# Minibinder edits against a putative ankyrin repeat protein from Malvaceae

Target sequence: MDESLRSAAQEGSVSDLYTLIQRNGNVLKRFNEVEFIVTTLHIAASKGCMRFAMEMISLKPSFARKLNQQGLSPVHLAVEKGHAETALRLLEIDSDLSHVNGKDGETPLHYISEVGNHDGLLDRFLGACPDSILDVTTRNHTALHRAVENERLDVLRVRIESPESGESEGRGRKHCTAHSCQQ

Starting binder: MEELVELLEDAADYVDDYSRETGISKSRLRRQIRDLVDAIFRLFGRRIKDPRLRRRFEDVYRRLRR

The predicted pose of the binder on its target:
Amino acid sequence: MDESLRSAAQEGSVSDLYTLIQRNGNVLKRFNEVEFIVTTLHIAASKGCMRFAMEMISLKPSFARKLNQQGLSPVHLAVEKGHAETALRLLEIDSDLSHVNGKDGETPLHYISEVGNHDGLLDRFLGACPDSILDVTTRNHTALHRAVENERLDVLRVRIESPESGESEGRGRKHCTAHSCQQ
Amino acid sequence: MEELVELLEDAADYVDDYSRETGISKSRLRRQIRDLVDAIFRLFGRRIKDPRLRRRFEDVYRRLRR
């Protein structure tokens, strides 16, 4: 990614965005060619830069469905990072973003179910996108299944090393390490 | 709406099975999903018009809250 473009997204500078577009009308076009890439919309959603995110989804709607290396779309990142207003504004523009499949088929509602109902996000999300409750992962698990699994993941890992079941937990996934790479 | 009730019934069964397999108490597992279950009941409780489906919905709500 262009370093100036990354900085504009990190700062939420819409003026810098348009300056960069004016210099090179193709600065955003390279993102269209890859499936797993961090776009400026991902950065803005992760930082809660709502104005910048709104401009980006207007300019490049396709960025809203791209996944980063951790399998997260911009809406996934906004909900994971607790930026409820940014997530809901993106969903107002395109409610189908509530159904974007992240890694393993997890939708934004699956992630909300893992992190809990912070600031009423769960109520507001379901009010805006009620059909999300029916979405399932590649393992055919709804957000309800993920909420149950989230409670016992730490406890069950100790037990599963002894008993037979729990093949889904046996993947050795250390999900919590994902949030430690930048602050 | 019938898919939602079936999902909730499956979730209630999943909680029971998971508790049995892991030894984690049902009350702990239900606490984890309580916010989601309550949100679903608030949003969809009035939308279910079929009395038979409504009864199933209310029964599963009690199972998940219990």
């Amino acid at each position: 990614m262009d370093e100036s473009l990354r900085s504009a997204a990190q700062e939420g500078s819409v003026s810098d965005l348009y300056t960069l577009i004016q210099r090179n009308g193709n600065v955003l076009k390279r993102f269209n060619e890859v499936e797993f890439i961090v776009t400026t919309l991902h950065i803005a959603a992760s930082k809660g830069c709502m104005r910048f995110a709104m401009e980006m989804i207007s300019l490049k709607p396709s960025f809203a469905r791209k996944l980063n290396q951790q399998g997260l779309s911009p809406v996934h990142l906004a909900v994971e990072k607790g930026h409820a207003e940014t997530a809901l504004r993106l969903l107002e523009i395109d409610s189908d973003l509530s159904h974007v499949n992240g890694k393993d088929g997890e939708t934004p509602l699956h992630y909300i179910s893992e992190v809990g109902n912070h600031d009423g996000l769960l109520d507001r999300f379901l009010g805006a996108c009620p059909d999300s409750i029916l979405d399932v992962t590649t393992r055919n698990h709804t957000a309800l299944h993920r909420a149950v699994e989230n409670e016992r993941l730490d406890v069950l890992r100790v037990r599963i090393e002894s008993p037979e079941s729990g093949e889904s937990e046996g993947r050795g996934r250390k999900h919590c390490t994902a949030h430690s790479c930048q602050q | 709406m019938e898919e939602l009730v079936e999902l909730l019934e499956d979730a209630a069964d999943y909680v029971d099975d998971y508790s049995r397999e892991t030894g984690i108490s049902k009350s702990r597992l239900r606490r984890q999903i309580r916010d989601l279950v309550d949100a679903i009941f608030r949003l969809f409780g009035r939308r279910i018009k079929d009395p038979r489906l409504r009864r199933r919905f209310e029964d599963v709500y009690r199972r998940l809250r219990r």

All structures and binding outcomes here are computed, and none has been tested by experiment.

## Trial 1

Arginine in place of Gln32 and phenylalanine in place of Leu36, both in binder helix 2, give a much higher predicted affinity. Gln32 lay against the target's Ala147 and Glu151, whereas arginine forms salt bridges with Glu151 and Asp154. Phe36 keeps leucine's hydrophobic contacts with target Leu122, Ile133, Ala143 and Leu144 and also reaches Leu109 and Ser113. Charge pairing and fuller packing may both contribute, and this design becomes the incumbent.

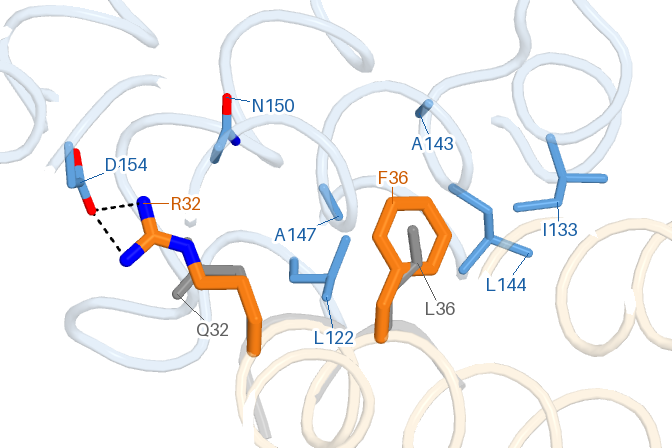
Arg32 and Phe36 near target Leu122, Ile133, Leu144 and Asp154, with old side chains gray, new ones orange and target residues blue. Only one of the repeated predictions is pictured each time, with dashes for its possible hydrogen bonds; the description keeps to bonds found in a majority of the models.

## Trial 2

Isoleucine in place of Glu3 (helix 1) with tryptophan in place of Leu29 (helix 2) is strongly disfavored by the calculation. Either residue at position 3 only grazes target Leu134. Tryptophan keeps leucine's contacts with target Val148 and Glu151 and adds Val155, but binder Asp10 loses its hydrogen bond to target His145. The bulky ring may shift the binder, although neither edit is isolated.

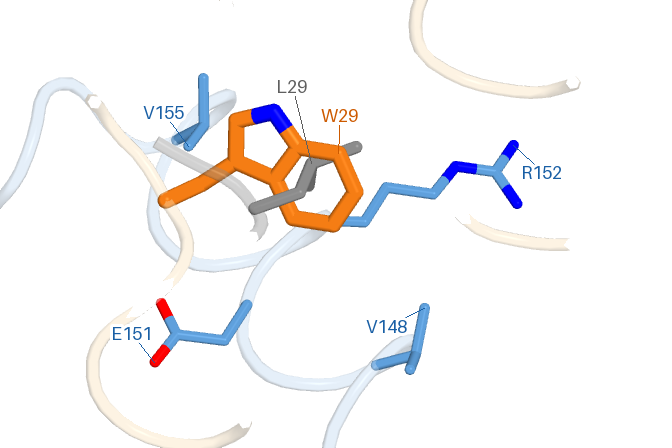
Tryptophan in place of Leu29 near target Val148, Glu151 and Val155, with the old binder laid onto the new pose.

## Trial 3

With tyrosine in place of Leu43 in helix 2, the design is expected to be a stronger binder. Leucine rested on the target's Leu126 and Gly127, and tyrosine extends that contact to Pro130. A flat ring plausibly suits the shallow surface that glycine and proline offer. The edit joins the incumbent.

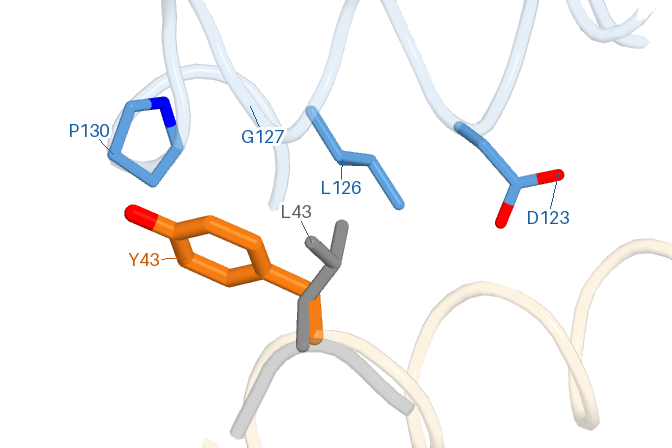
Tyrosine in place of Leu43 beside target Leu126, Gly127 and Pro130.

## Trial 4

Predicted affinity is far lower with tyrosine in place of Leu29 and leucine in place of Arg42, both in helix 2. Tyrosine adds target Glu151 to the existing Val148 contact. Leu42 gives up arginine's salt bridge with target Asp123 and finds no stable partner. The lost charge pair is a likely cost, though the larger ring at position 29 may share responsibility.

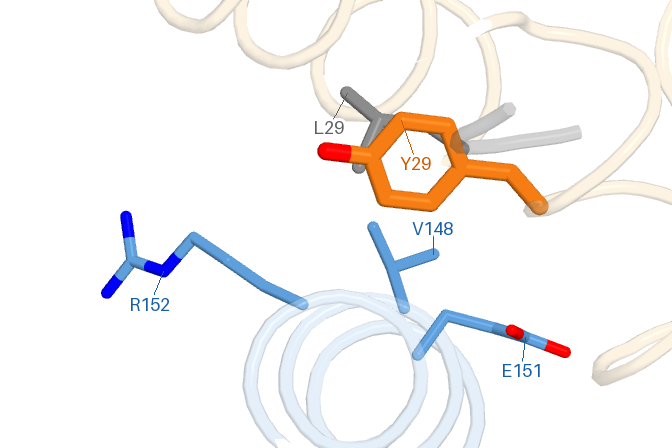
Tyrosine in place of Leu29 near target Val148, Glu151 and Arg152.

## Trial 5

Lysine in place of Arg32 is expected to make a weaker binder. It keeps the salt bridge with target Asp154 but loses arginine's hydrogen bonds to the backbone of target Val148 and Asn150, along with the Leu153 contact. Positive charge alone seems insufficient, probably because arginine's broad guanidinium group can engage several acceptors at once.

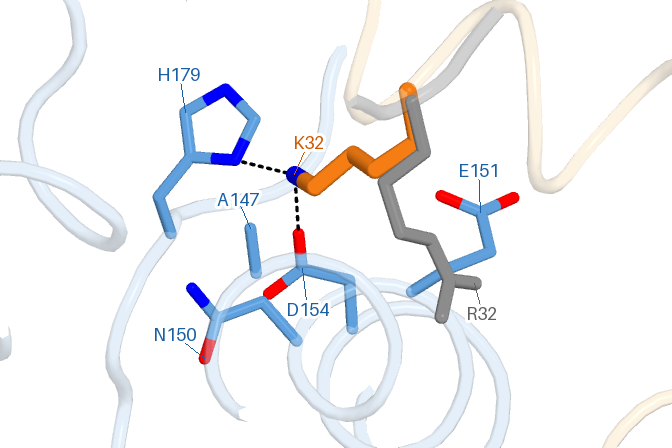
Lysine in place of Arg32 near target Asn150, Glu151 and Asp154, with the old binder laid onto the new pose.

## Trial 6

The calculation strongly disfavors leucine in place of Glu3 together with asparagine in place of Tyr14, both in helix 1. No reliable binding arrangement emerges. In the incumbent, Glu3 touches target Leu134, while Tyr14 covers target His145 and Val148 and hydrogen-bonds to Glu149. Asparagine is probably too short to do both jobs, but its effect cannot be separated from that of Leu3.

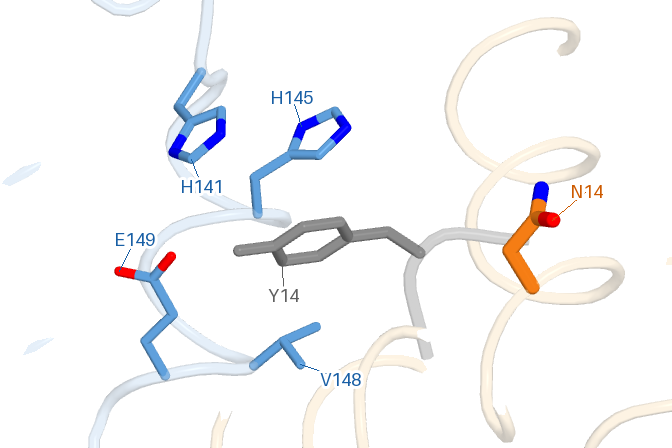
Asparagine in place of Tyr14 near target His145, Val148 and Glu149, with the variant laid onto the incumbent's pose.

## Trial 7

Valine in place of Leu29 leaves predicted affinity essentially unchanged. Both side chains touch target Val148, suggesting that a smaller aliphatic group is enough here. The incumbent keeps leucine.

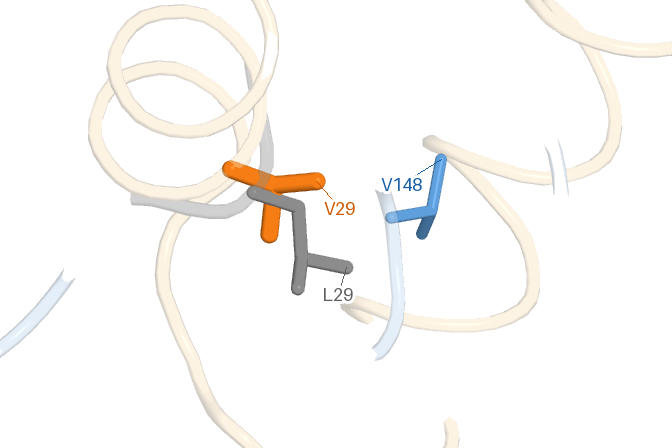
Valine in place of Leu29 beside target Val148.

## Trial 8

A design with tryptophan in place of Arg32 and lysine in place of Arg42 is expected to be a much weaker binder. The model cannot place it on the target with confidence. Tryptophan lacks the charge that pairs Arg32 with target Asp154, whereas lysine could in principle still pair with target Asp123. Position 32 is therefore the likelier cause, though this remains an inference.

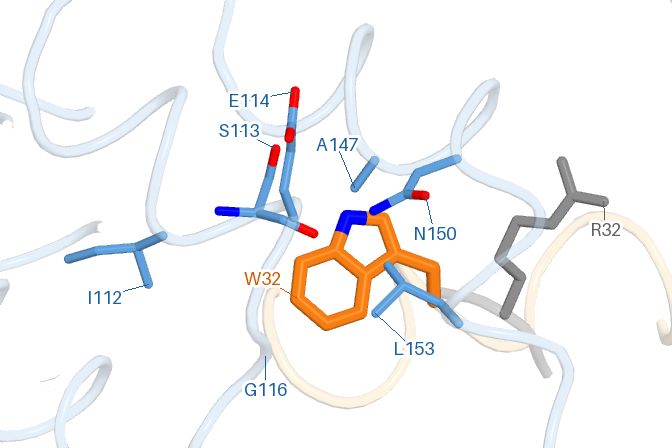
Tryptophan in place of Arg32 near target Ala147, Asn150 and Leu153, with the variant laid onto the incumbent's pose.

## Trial 9

Phenylalanine in place of Arg32 and leucine in place of Asp35, both in helix 2, give a far lower predicted affinity. The binder's position is again uncertain. Asp35 only brushed target Leu122, so it has little direct contact to lose. Phenylalanine, however, can supply neither the salt bridge nor the hydrogen bonds of Arg32.

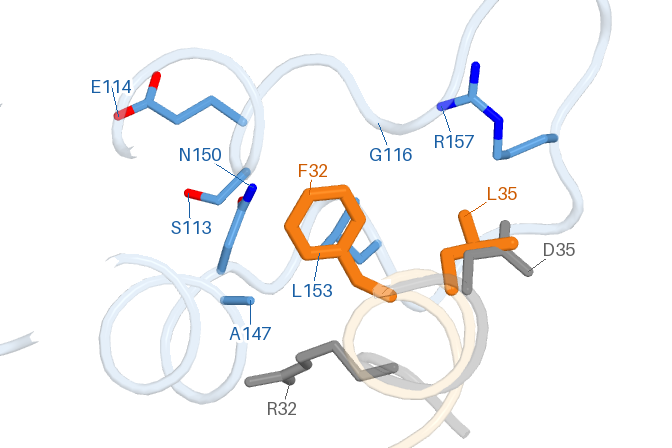
Phe32 and Leu35 near target Ser113, Ala147, Asn150 and Leu153, with the variant laid onto the incumbent's pose.

## Trial 10

The calculation is about indifferent to phenylalanine in place of Leu4 (helix 1) with tyrosine in place of Phe36 (helix 2). Phe4 adds target Leu134 to leucine's Ile133 contact. Tyr36 hydrogen-bonds to the backbone of target Ile112 and Ser113 but leaves Leu109, Ile133, Ala143 and Leu144. Binder Arg34 also approaches the like-charged target Arg157. Gains and losses may cancel, and neither edit is kept.

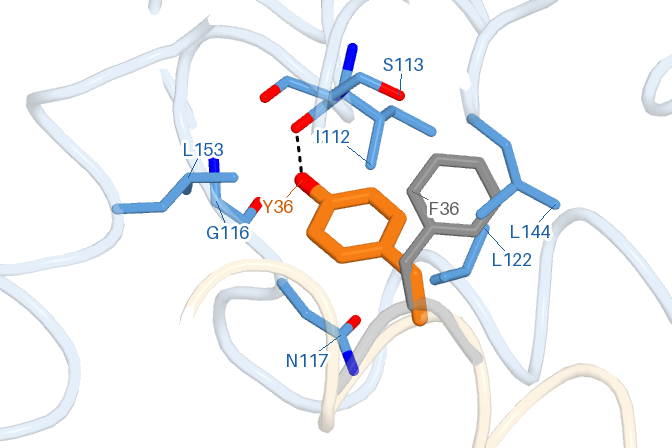
Tyrosine in place of Phe36 near target Ile112, Ser113, Leu122 and Leu144.

## Trial 11

Phenylalanine in place of Arg32, on its own, is strongly disfavored by the calculation. No dependable pose remains, so this edit suffices for a loss like that in trial 9. A nonpolar ring appears ill-suited to the target's Asp154 and the backbone groups of Val148 and Asn150, which arginine satisfies.

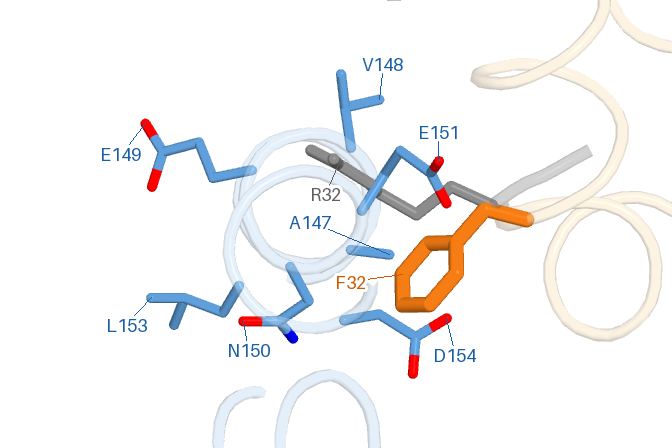
Phenylalanine in place of Arg32 near target Val148, Asn150, Glu151 and Asp154.

## Trial 12

Isoleucine in place of Ala11 (helix 1) with glutamate in place of Asp35 (helix 2) is favored by the calculation. Alanine touched target Leu144, and the larger isoleucine also reaches His145. Where aspartate merely skimmed target Leu122, glutamate hydrogen-bonds to Asn117 in a target loop. Added reach may help at either position, and both edits enter the incumbent.

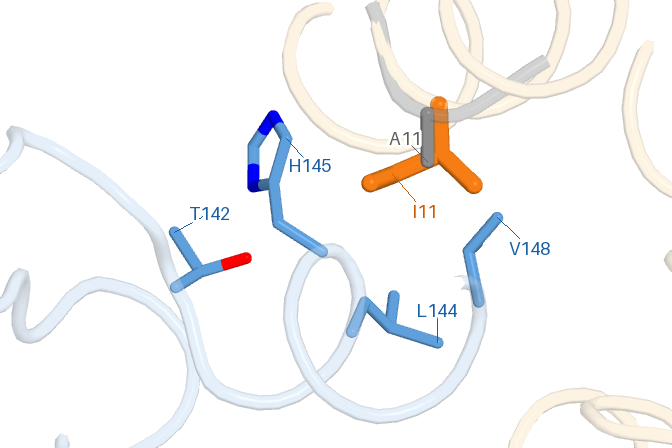
Isoleucine in place of Ala11 near target Thr142, Leu144, His145 and Val148.

## Trial 13

Predicted affinity is about the same with phenylalanine in place of Tyr18 in helix 1. The ring still meets target Val148 and Glu149 and gains Arg152, while binder Arg32 loses its hydrogen bond to the Val148 backbone. The tyrosine hydroxyl seems dispensable, but the incumbent stays as it is.

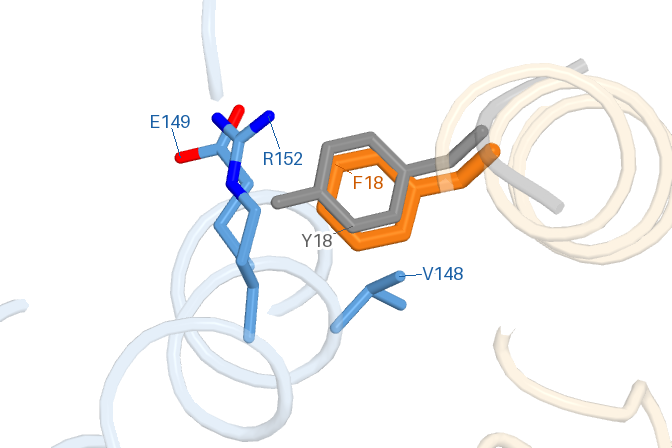
Phenylalanine in place of Tyr18 beside target Val148, Glu149 and Arg152.

## Trial 14

With glutamate in place of Tyr18 (helix 1) and phenylalanine in place of Ile33 (helix 2), the design is expected to be a weaker binder. Glu18 trades ring contacts with target Val148 and Glu149 for a salt bridge with Arg152. Phe33 keeps target Val148 and exchanges Ala147 for Leu144. Arg32 loses the same hydrogen bond as in trial 13, so that change alone is an unlikely explanation. Lost packing at position 18 or crowding at position 33 could be responsible.

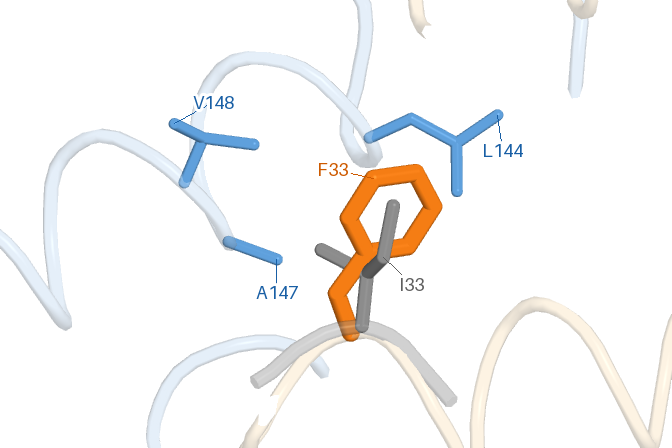
Phenylalanine in place of Ile33 near target Leu144, Ala147 and Val148.

## Trial 15

Tryptophan in place of Leu29 and histidine in place of Ala39, both in helix 2, lower predicted affinity sharply. The model finds no trustworthy placement. Leu29 and Ala39 rest against target Val148 and Leu122, respectively, and larger rings may not fit there. Every variant with an aromatic residue at position 29 fares much worse, but each also carries another edit.

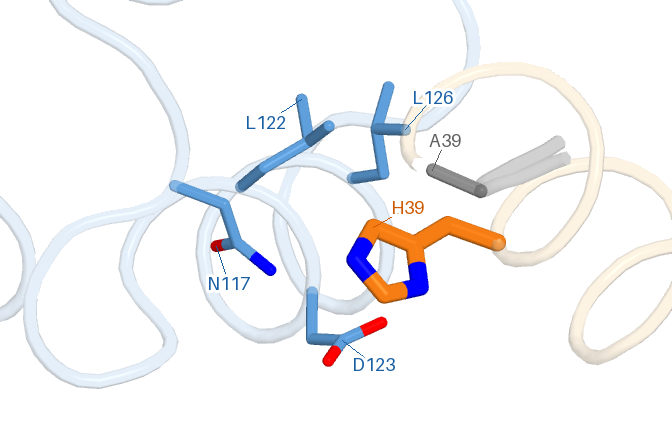
Histidine in place of Ala39 near target Asn117, Leu122, Asp123 and Leu126.

## What the predictions favor

The best design is the incumbent from trial 12, which carries Ile11, Arg32, Glu35, Phe36 and Tyr43 and has a far higher predicted affinity than the start.

Final binder: MEELVELLEDIADYVDDYSRETGISKSRLRRRIREFVDAIFRYFGRRIKDPRLRRRFEDVYRRLRR

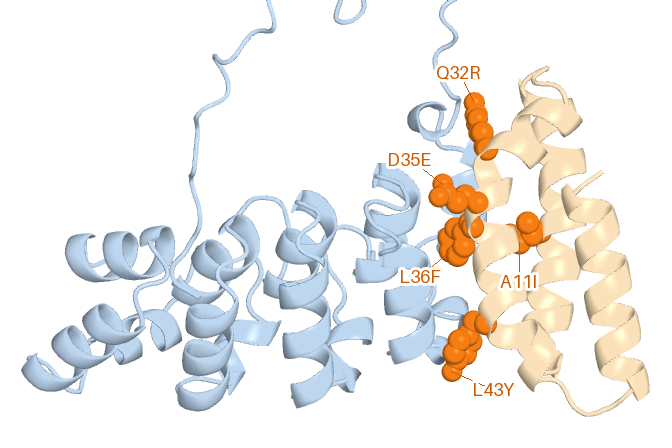
The final complex, with the target pale blue, the binder pale orange and side chains that differ from the start as orange spheres.

The predictions favor a hydrophobic binder face with well-placed polar anchors. The clearest preference is for arginine at position 32, which engages target Asp154 and the nearby backbone; lysine does worse and phenylalanine far worse. Tyrosine at 43 is favored over leucine against target Gly127 and Pro130.

Phe36 occupies the hydrophobic patch around target Leu122, Ile133 and Leu144, Ile11 meets Leu144 and His145, and Glu35 reaches Asn117, although each was introduced alongside another edit. Near target Val148, either leucine or valine serves at position 29, and either tyrosine or phenylalanine at 18.

Paired edits suggest, less firmly, keeping Tyr14 for target His145 and Glu149 and Arg42 for target Asp123. They also suggest avoiding glutamate at position 18 and bulky rings at 29, 33 and 39.